A binder for copper resistance protein NlpE, one mutation at a time

The target is copper resistance protein NlpE, possibly a single domain of it.
Target sequence: MRYFLIITGLVLFACRQPHHAAKTPGNTASTRLPPQSTWINYTGILPCADCNGILTTLSLEEQGPGGGQFFKLKEVYQGVKGKDQTFNSDGIYVIIPGPSDNPDAVIIQLNPDKDQNLQRFYKKVGESELQQLDKDKQPIQSTLNYSLKKTG
Starting binder sequence: GEEEERRRRRRRRDRYLARLLEEIFRFLREGAGRLSGPLEVSHHEDARGFELRIRYEGRELVIRMLDEEIEDDDEAPREALRRFFEEILQ

The predicted pose of the binder on its target:
């Protein structure tokens, strides 16, 4: 997890938000602490051809005025010859529009700055679901469930 | 310029990391049945380079490389992976 250093010192805290001046921000000392990130988690068991399933947790740093562009991904390949294999990664994500045949879609792209094999694509479905897409940002052609559900 | 050179180094490290991960998948595809428990792989890239970590039953391999250290034909990280897997797949 990355955070930005906030200048610490004896002074700087006062009166940052006039409409909220009745409430001291956190406390004067807390402005000197590193910024805190809020993460949104999506979890599901995705299909696996040669294992029991891929227990997937995708954590997205909430985007907002303080930044927020990082993801964390945990993939547990369950029961690969009776053993679990866990892959953890992290990086930067972006939000992009869908392709020409679905331009109103909201797509989360992991690792836009990295090699194609490290990229992942998910379509937002409502407020609480991500649907995994293929490398061409199209629905995976399968009757199986490729969705992750928001868990908080 | 300097920005283009940084982008070129980042692309090189990404390809290199992807190759290491592909090799790990190959070792696991061939040898997972010989493991006695779960295995964990973690990787992380930042502005300076990457770190790749494999943990298995108290053993750990860490490969940490800076962008300026990475050469496409550097075999030392692949050799470290091979030795690690040969040891844990016994």
């Amino acid at each position: 997890m990355r955070y930005f250093l906030i200048i610490t010192g004896l002074v700087l805290f006062a009166c940052r938000q006039p409409h909220h001046a009745a409430k001291t921000p956190g406390n004067t000392a807390s402005t000197r602490l590193p910024p805190q990130s809020t993460w949104i988690n999506y979890t599901g068991i995705l299909p696996c051809a040669d294992c029991n399933g891929i227990l997937t947790t995708l954590s997205l740093e909430e985007q907002g005025p303080g930044g927020g562009q990082f993801f964390k991904l945990k993939e547990v390949y369950q029961g690969v010859k009776g053993k679990d294999q866990t892959f953890n990664s992290d990086g930067i994500y972006v939000i992009i529009p869908g392709p020409s045949d679905n331009p109103d879609a909201v797509i989360i792209q992991l690792n836009p700055d990295k090699d194609q094999n490290l990229q992942r694509f998910y379509k937002k479905v409502g407020e609480s679901e991500l649907q995994q897409l293929d490398k061409d940002k199209q629905p995976i052609q399968s009757t199986l469930n490729y969705s992750l559900k928001k868990t908080g | 310029g300097e920005e283009e050179e940084r982008r070129r180094r980042r692309r090189r490290r990404d390809r290199y990391l992807a190759r290491l991960l592909e090799e790990i998948f190959r070792f696991l595809r061939e040898g997972a049945g010989r493991l006695s428990g779960p295995l964990e792989v973690s990787h992380h890239e930042d502005a300076r380079g990457f770190e790749l970590r494999i943990r298995y039953e108290g053993r750990e391999l860490v490969i940490r490389m800076l962008d300026e250290e990475i050469e496409d034909d550097d075999e030392a990280p692949r050799e470290a992976l091979r030795r690690f897997f040969e040891e844990i797949l016994q």
The structures and binding effects discussed here are all computed predictions; none has been measured in a laboratory.

How's binding affected by G37D, a mutation in the loop between the binder's first helix and its first strand? Prediction: Negatively. Binding is expected to be worse than with the parent sequence, which for now is the starting one. G37 only grazes the target's K83, and D37 has no lasting contact with the target at all, while the whole modelled pose shifts. Perhaps the loop suffers from a charged side chain where glycine has none, but the contacts don't settle it. G37 stays.

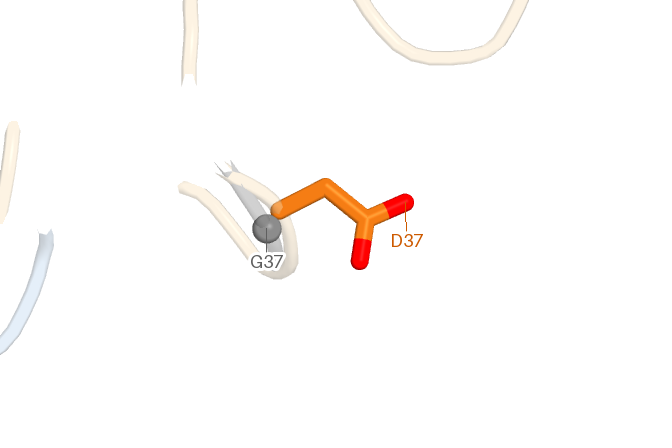
Close-up of G37D, with the old side chain in gray, the new one in orange and the target in blue; no target residue is close enough to be drawn. Here and below, any dashes link polar atoms that lie close in one sampled model; the text follows the consensus of the predictions, so the two can differ.

Now take two mutations together: L28D in the first helix and H43Y in the first strand. Do they improve, impair, or maintain binding? Prediction: Likely impair, and by a wide margin. In the parent sequence, L28 rests against the target's Q85 and F87, while H43 pairs backbone to backbone with the target's N88 and touches S89. With both changed, the model no longer settles on a reliable pose, so no new contacts can be read. An acid is a poor replacement for a greasy leucine beside an aromatic ring, which may be part of the trouble, but the two effects can't be separated. Neither mutation is kept.

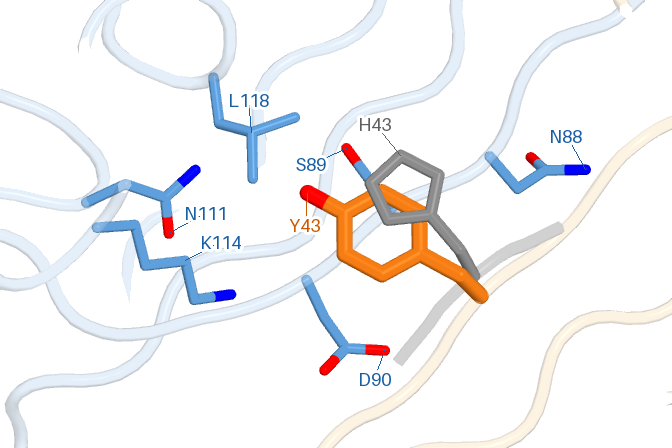
Close-up of H43Y beside the target's N88, S89 and D90.

Relative to the parent sequence, would E40D and S42D, both in the first strand, be expected to raise or lower binding? Prediction: Lower it, most likely, and by a lot. E40 lies against the target's T86 and hydrogen-bonds to N88. D40 has only a slight touch on T86 left, whereas D42 keeps the hydrogen bond to N88 that S42 makes. A likely reason is that aspartate is one carbon shorter than glutamate and reaches less far, though the double change leaves some doubt. The parent sequence stands.

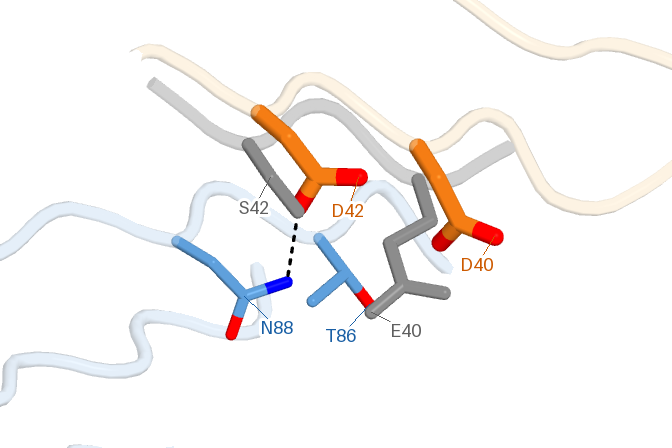
Close-up of E40D and S42D with the target's T86 and N88.

What if position 40 keeps its length but reverses its charge: how's binding affected by E40K? Prediction: Negatively, and severely. The glutamate's contacts with the target's T86 and N88 can't be traced in the new design, because the modelled pose is no longer dependable. The inference is that a positive charge doesn't suit this spot. E40 remains.

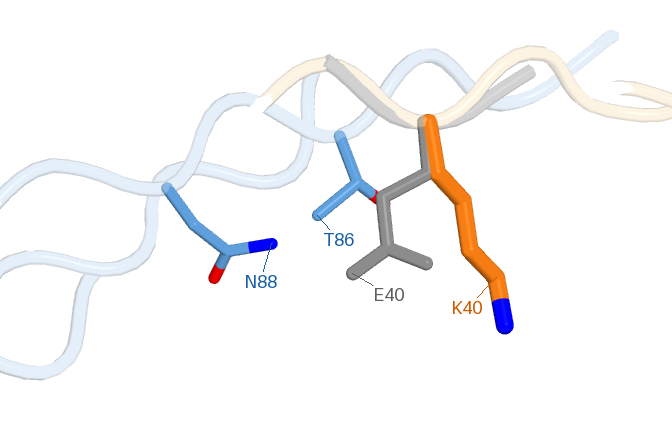
Close-up of E40K with the target's T86 and N88.

Arginine is also positive, but larger. Estimate whether E40R improves, impairs, or maintains binding. Prediction: Likely impairs, again by a large margin. As with lysine, the pose becomes unreliable and the links to the target's T86 and N88 can't be confirmed. The result fits the same inference about charge, and E40 stays once more.

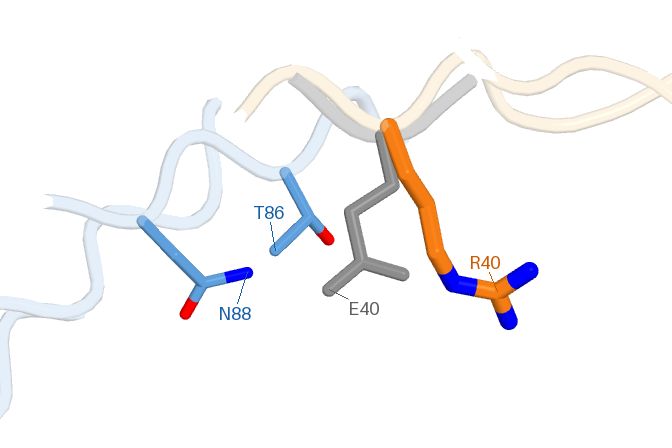
Close-up of E40R with the target's T86 and N88.

Back in the loop, would L35P be expected to raise or lower binding relative to the parent sequence? Prediction: Lower it, most likely. The backbone of L35 hydrogen-bonds to the target's K83, and P35 keeps only a faint contact there. Proline's backbone is more restricted in hydrogen bonding than leucine's, which probably explains the loss. The neighboring R34 of the binder now leans on the target's K81, but that doesn't make up for it. L35 is retained.

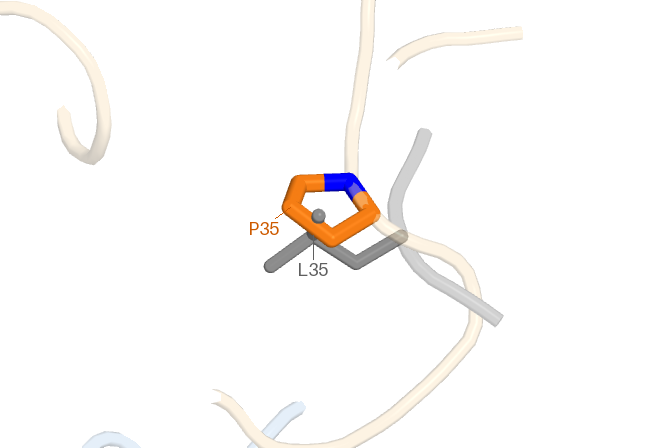
Close-up of L35P; no target residue is close enough to be drawn.

How's binding affected by L39F, at the start of the binder's first strand? Prediction: Negatively. This one is a useful puzzle, because nothing visible is lost: the backbone pairing with the target's D84 and T86 survives, and F39 even adds contact with Q85. The bulkier aromatic ring may fit less comfortably, but that is a guess the contacts can't confirm. L39 stays.

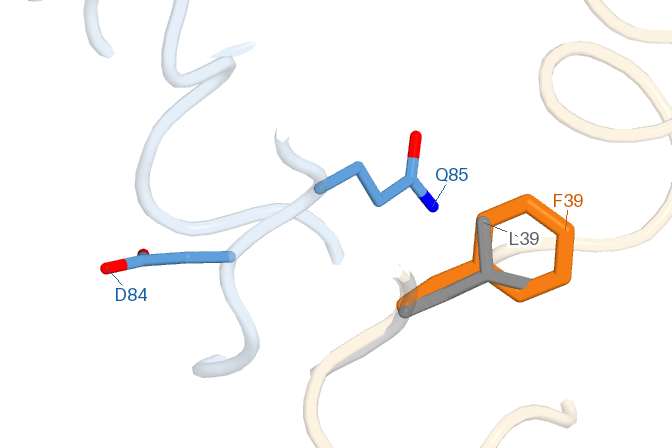
Close-up of L39F with the target's D84 and Q85.

Consider another pair, A32P near the end of the first helix and H44R in the first strand. Do they improve, impair, or maintain binding? Prediction: Likely impair. R44 exchanges the histidine's hydrogen bond to the target's D90 for a salt bridge, a sensible match of charges. Around position 32, light contacts with V80, K81, K83 and Q85 shrink to a trace on K81. The backbones of G31 and G33 gain hydrogen bonds to K81, while L35 loses its own to K83. Proline often disturbs a helix, so A32P is a plausible culprit, but the pair wasn't split. Both mutations are dropped.

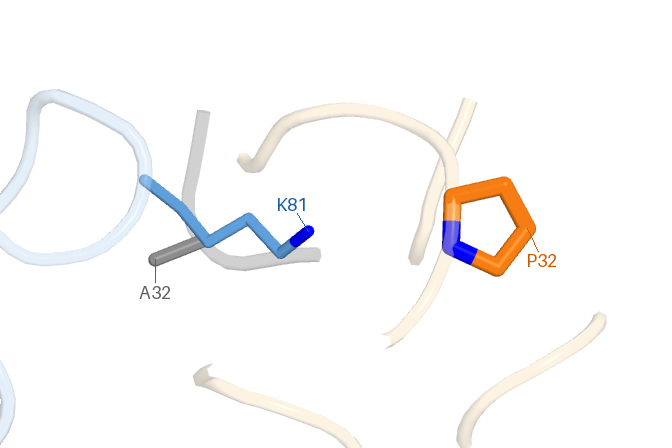
Close-up of A32P with the target's K81.

Relative to the parent sequence, would L28M be expected to raise or lower binding? Prediction: Lower it, most likely, and substantially. M28 still covers the target's Q85 and F87, and it reaches Y77 as well. More contact, then, but much weaker predicted binding. Methionine is longer and more flexible than leucine, and that may cost something, though the contacts themselves don't show it. L28 stays.

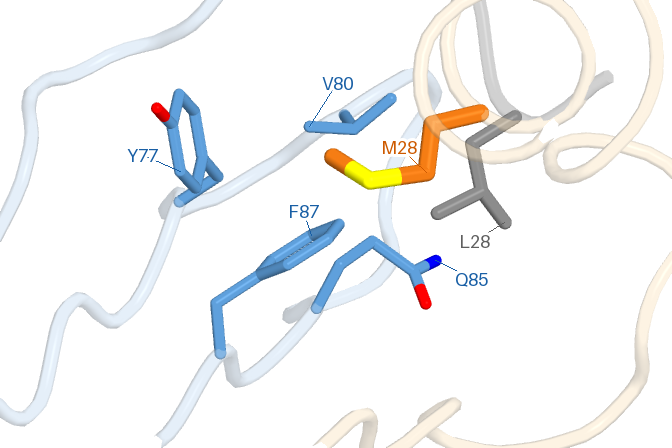
Close-up of L28M with the target's Y77, V80, Q85 and F87.

How's binding affected by S42A, which removes a single hydroxyl group from the first strand? Prediction: Negatively, and strongly. S42 hydrogen-bonds to the target's N88; alanine's side chain can't form such a bond, and the modelled pose stops being trustworthy. The lost polar group is the likely reason. S42 is kept.

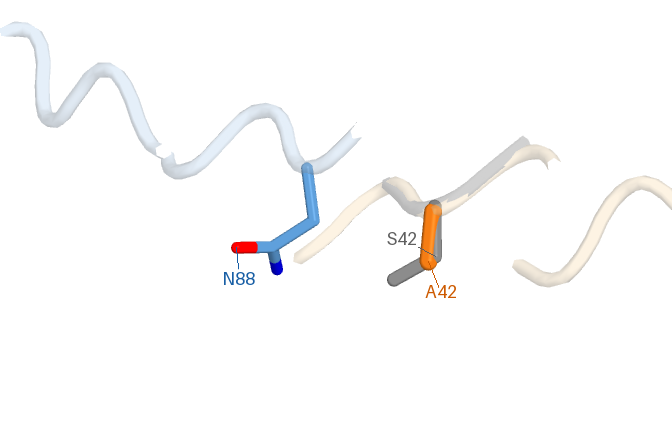
Close-up of S42A with the target's N88.

Estimate whether F25R, on the first helix, improves, impairs, or maintains binding. Prediction: Likely improves. Both side chains lie against the target's F87. R25 also sits near the target's R120, a like charge that should be mildly unfavorable, and the binder's L28 loses its contact with F87. The contacts therefore don't explain the gain. F25R is carried forward, and the parent sequence now has R25.

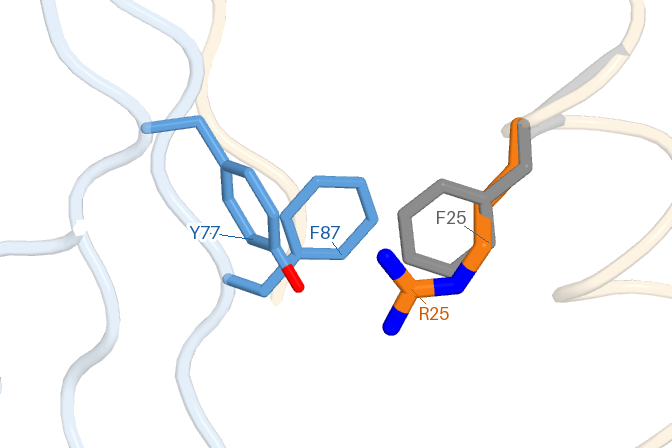
Close-up of F25R with the target's Y77 and F87.

Next come P38D in the loop and E45S in the first strand. Relative to the parent sequence, would they be expected to raise or lower binding? Prediction: Raise it, most likely. D38 gains a hydrogen bond to the backbone of the target's D84, despite the two acids' like charges. S45 gives up a salt bridge with the target's K114 and keeps only a light touch. The new hydrogen bond may outweigh the lost salt bridge, but neither mutation can claim the credit alone. Both are carried forward.

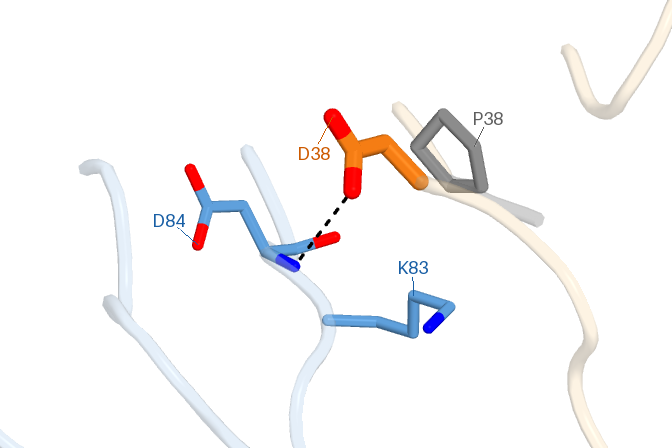
Close-up of P38D with the target's K83 and D84.

How's binding affected by M65K, in the binder's third strand? Prediction: It isn't, really. Neither M65 nor K65 holds a steady contact with the target, which fits the flat result. The pose does shift, and S45 picks up a hydrogen bond to the target's K114, with no clear benefit. The parent sequence keeps M65.

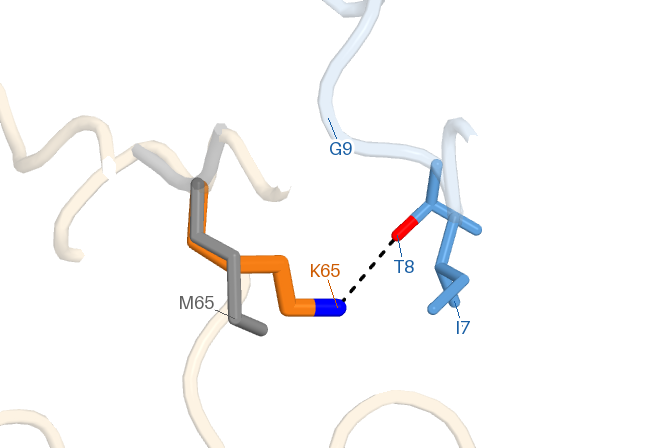
Close-up of M65K with the target's I7, T8 and G9.

Does D38E, which adds one carbon to the acid in the loop, improve, impair, or maintain binding? Prediction: Likely impairs, by a wide margin. E38 still lies against the target's D84 and still faces its like charge, but the hydrogen bond to D84's backbone is gone. L39 also loses its backbone pairing with D84, and A32 its contact with K81. The longer side chain probably places the acid less well. D38 stays.

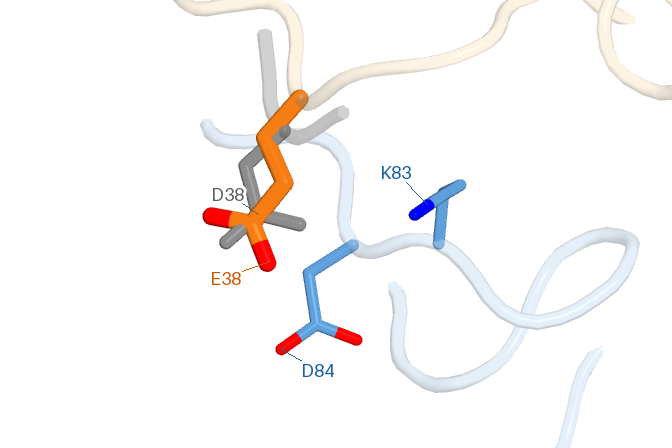
Close-up of D38E with the target's K83 and D84.

Relative to the parent sequence, would R25L, paired with D74F in a distant loop, be expected to raise or lower binding? Prediction: Lower it, most likely. L25 still covers the target's F87 and no longer crowds R120 with a like charge, yet the design does worse. Position 74 has no steady target contact before or after, and A32 lets go of K81. The contacts don't say which mutation does the harm. R25 and D74 remain.

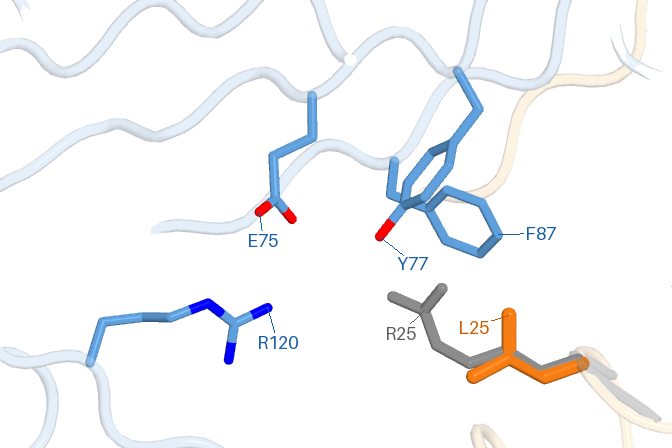
Close-up of R25L with the target's E75, Y77, F87 and R120.

How's binding affected by L35S? Prediction: Negatively, and heavily. In the current parent sequence, L35 has only a marginal contact with the target's K83, and S35 has the same. L28 even regains F87, and S45 hydrogen-bonds to K114. Nothing at the interface accounts for so large a drop; losing a greasy side chain may unsettle the binder itself, but that is conjecture. L35 stays.

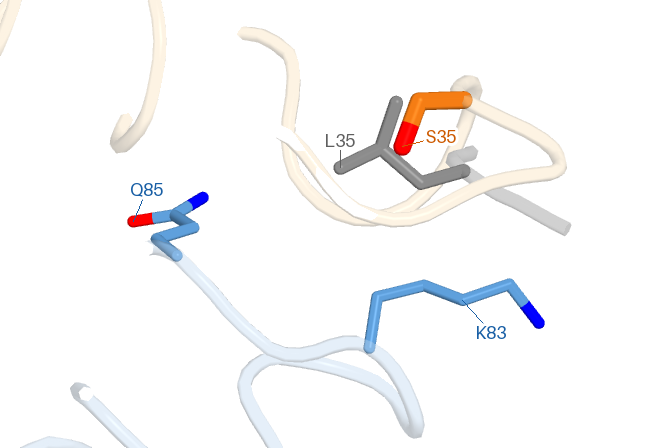
Close-up of L35S with the target's K83 and Q85.

Estimate whether D14S, on the first helix, improves, impairs, or maintains binding. Prediction: Likely improves. D14 touches the target's K114. S14 touches both K114 and D115 and hydrogen-bonds to D115's backbone. As the pose shifts, the binder's R10 forms a salt bridge with the target's D113, and R11 hydrogen-bonds to the backbone of K114. Taking a negative charge away from the neighborhood of two target acids is a reasonable explanation. D14S is carried forward.

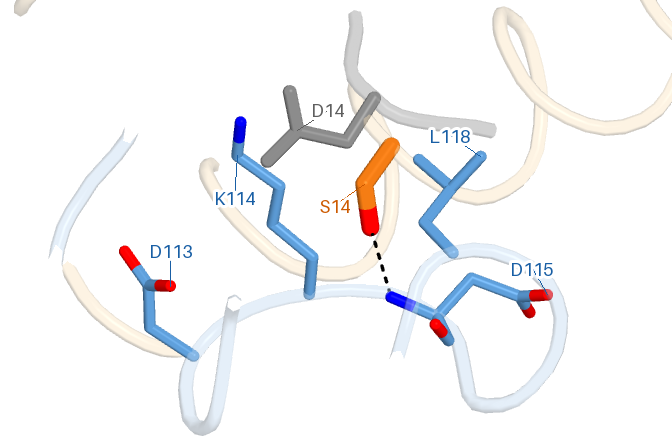
Close-up of D14S with the target's D113, K114, D115 and L118.

Relative to the parent sequence, would L28K be expected to raise or lower binding? Prediction: Lower it, most likely. K28 stays against the target's Q85 and adds a hydrogen bond to it, but the pose shifts and R25 loses its contact with F87. The new bond apparently doesn't repay the exchange of a greasy side chain for a charged one. L28 stays.

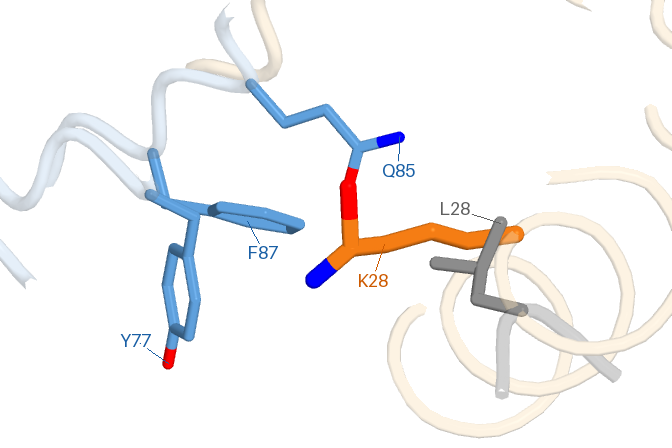
Close-up of L28K with the target's Y77, Q85 and F87.

The best design overall is therefore the one carrying D14S, F25R, P38D and E45S, with predicted binding far better than the starting sequence's.
Final binder sequence: GEEEERRRRRRRRSRYLARLLEEIRRFLREGAGRLSGDLEVSHHSDARGFELRIRYEGRELVIRMLDEEIEDDDEAPREALRRFFEEILQ

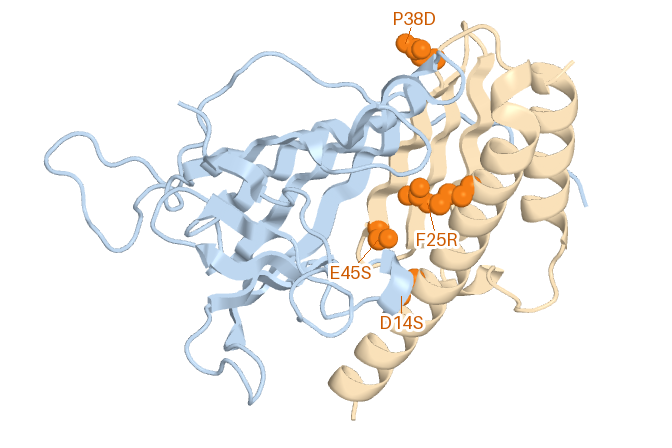
The whole final complex, with the target in pale blue, the binder in pale orange and the side chains that differ from the start as orange spheres.

So what does this target want from a binder? The predictions favor a first strand whose backbone pairs with the target's D84, T86 and N88, through L39, V41 and H43. Beside that pairing, position 40 favors glutamate: lysine and arginine fare far worse, as does the shorter aspartate, though that was tried only alongside S42D. Position 42 favors a small side chain that can hydrogen-bond to N88, and alanine can't.

On the first helix, position 28 favors leucine over methionine and lysine, and probably over aspartate. Position 25 favors arginine over phenylalanine; leucine looks worse, but only in company with D74F. Position 14 favors serine over aspartate, with R10 and R11 nearby to engage the target's D113 and K114. In the loop, aspartate at 38 is favored over glutamate, while its advantage over proline is tied up with E45S. Leucine at 35 is favored over proline and serine.

What should be avoided? The predictions speak against a side chain at G37, a bulky ring at 39, and positive charge at 40. They also advise against judging a mutation by contact alone: L28M and L39F both add contacts and are still predicted to bind less well.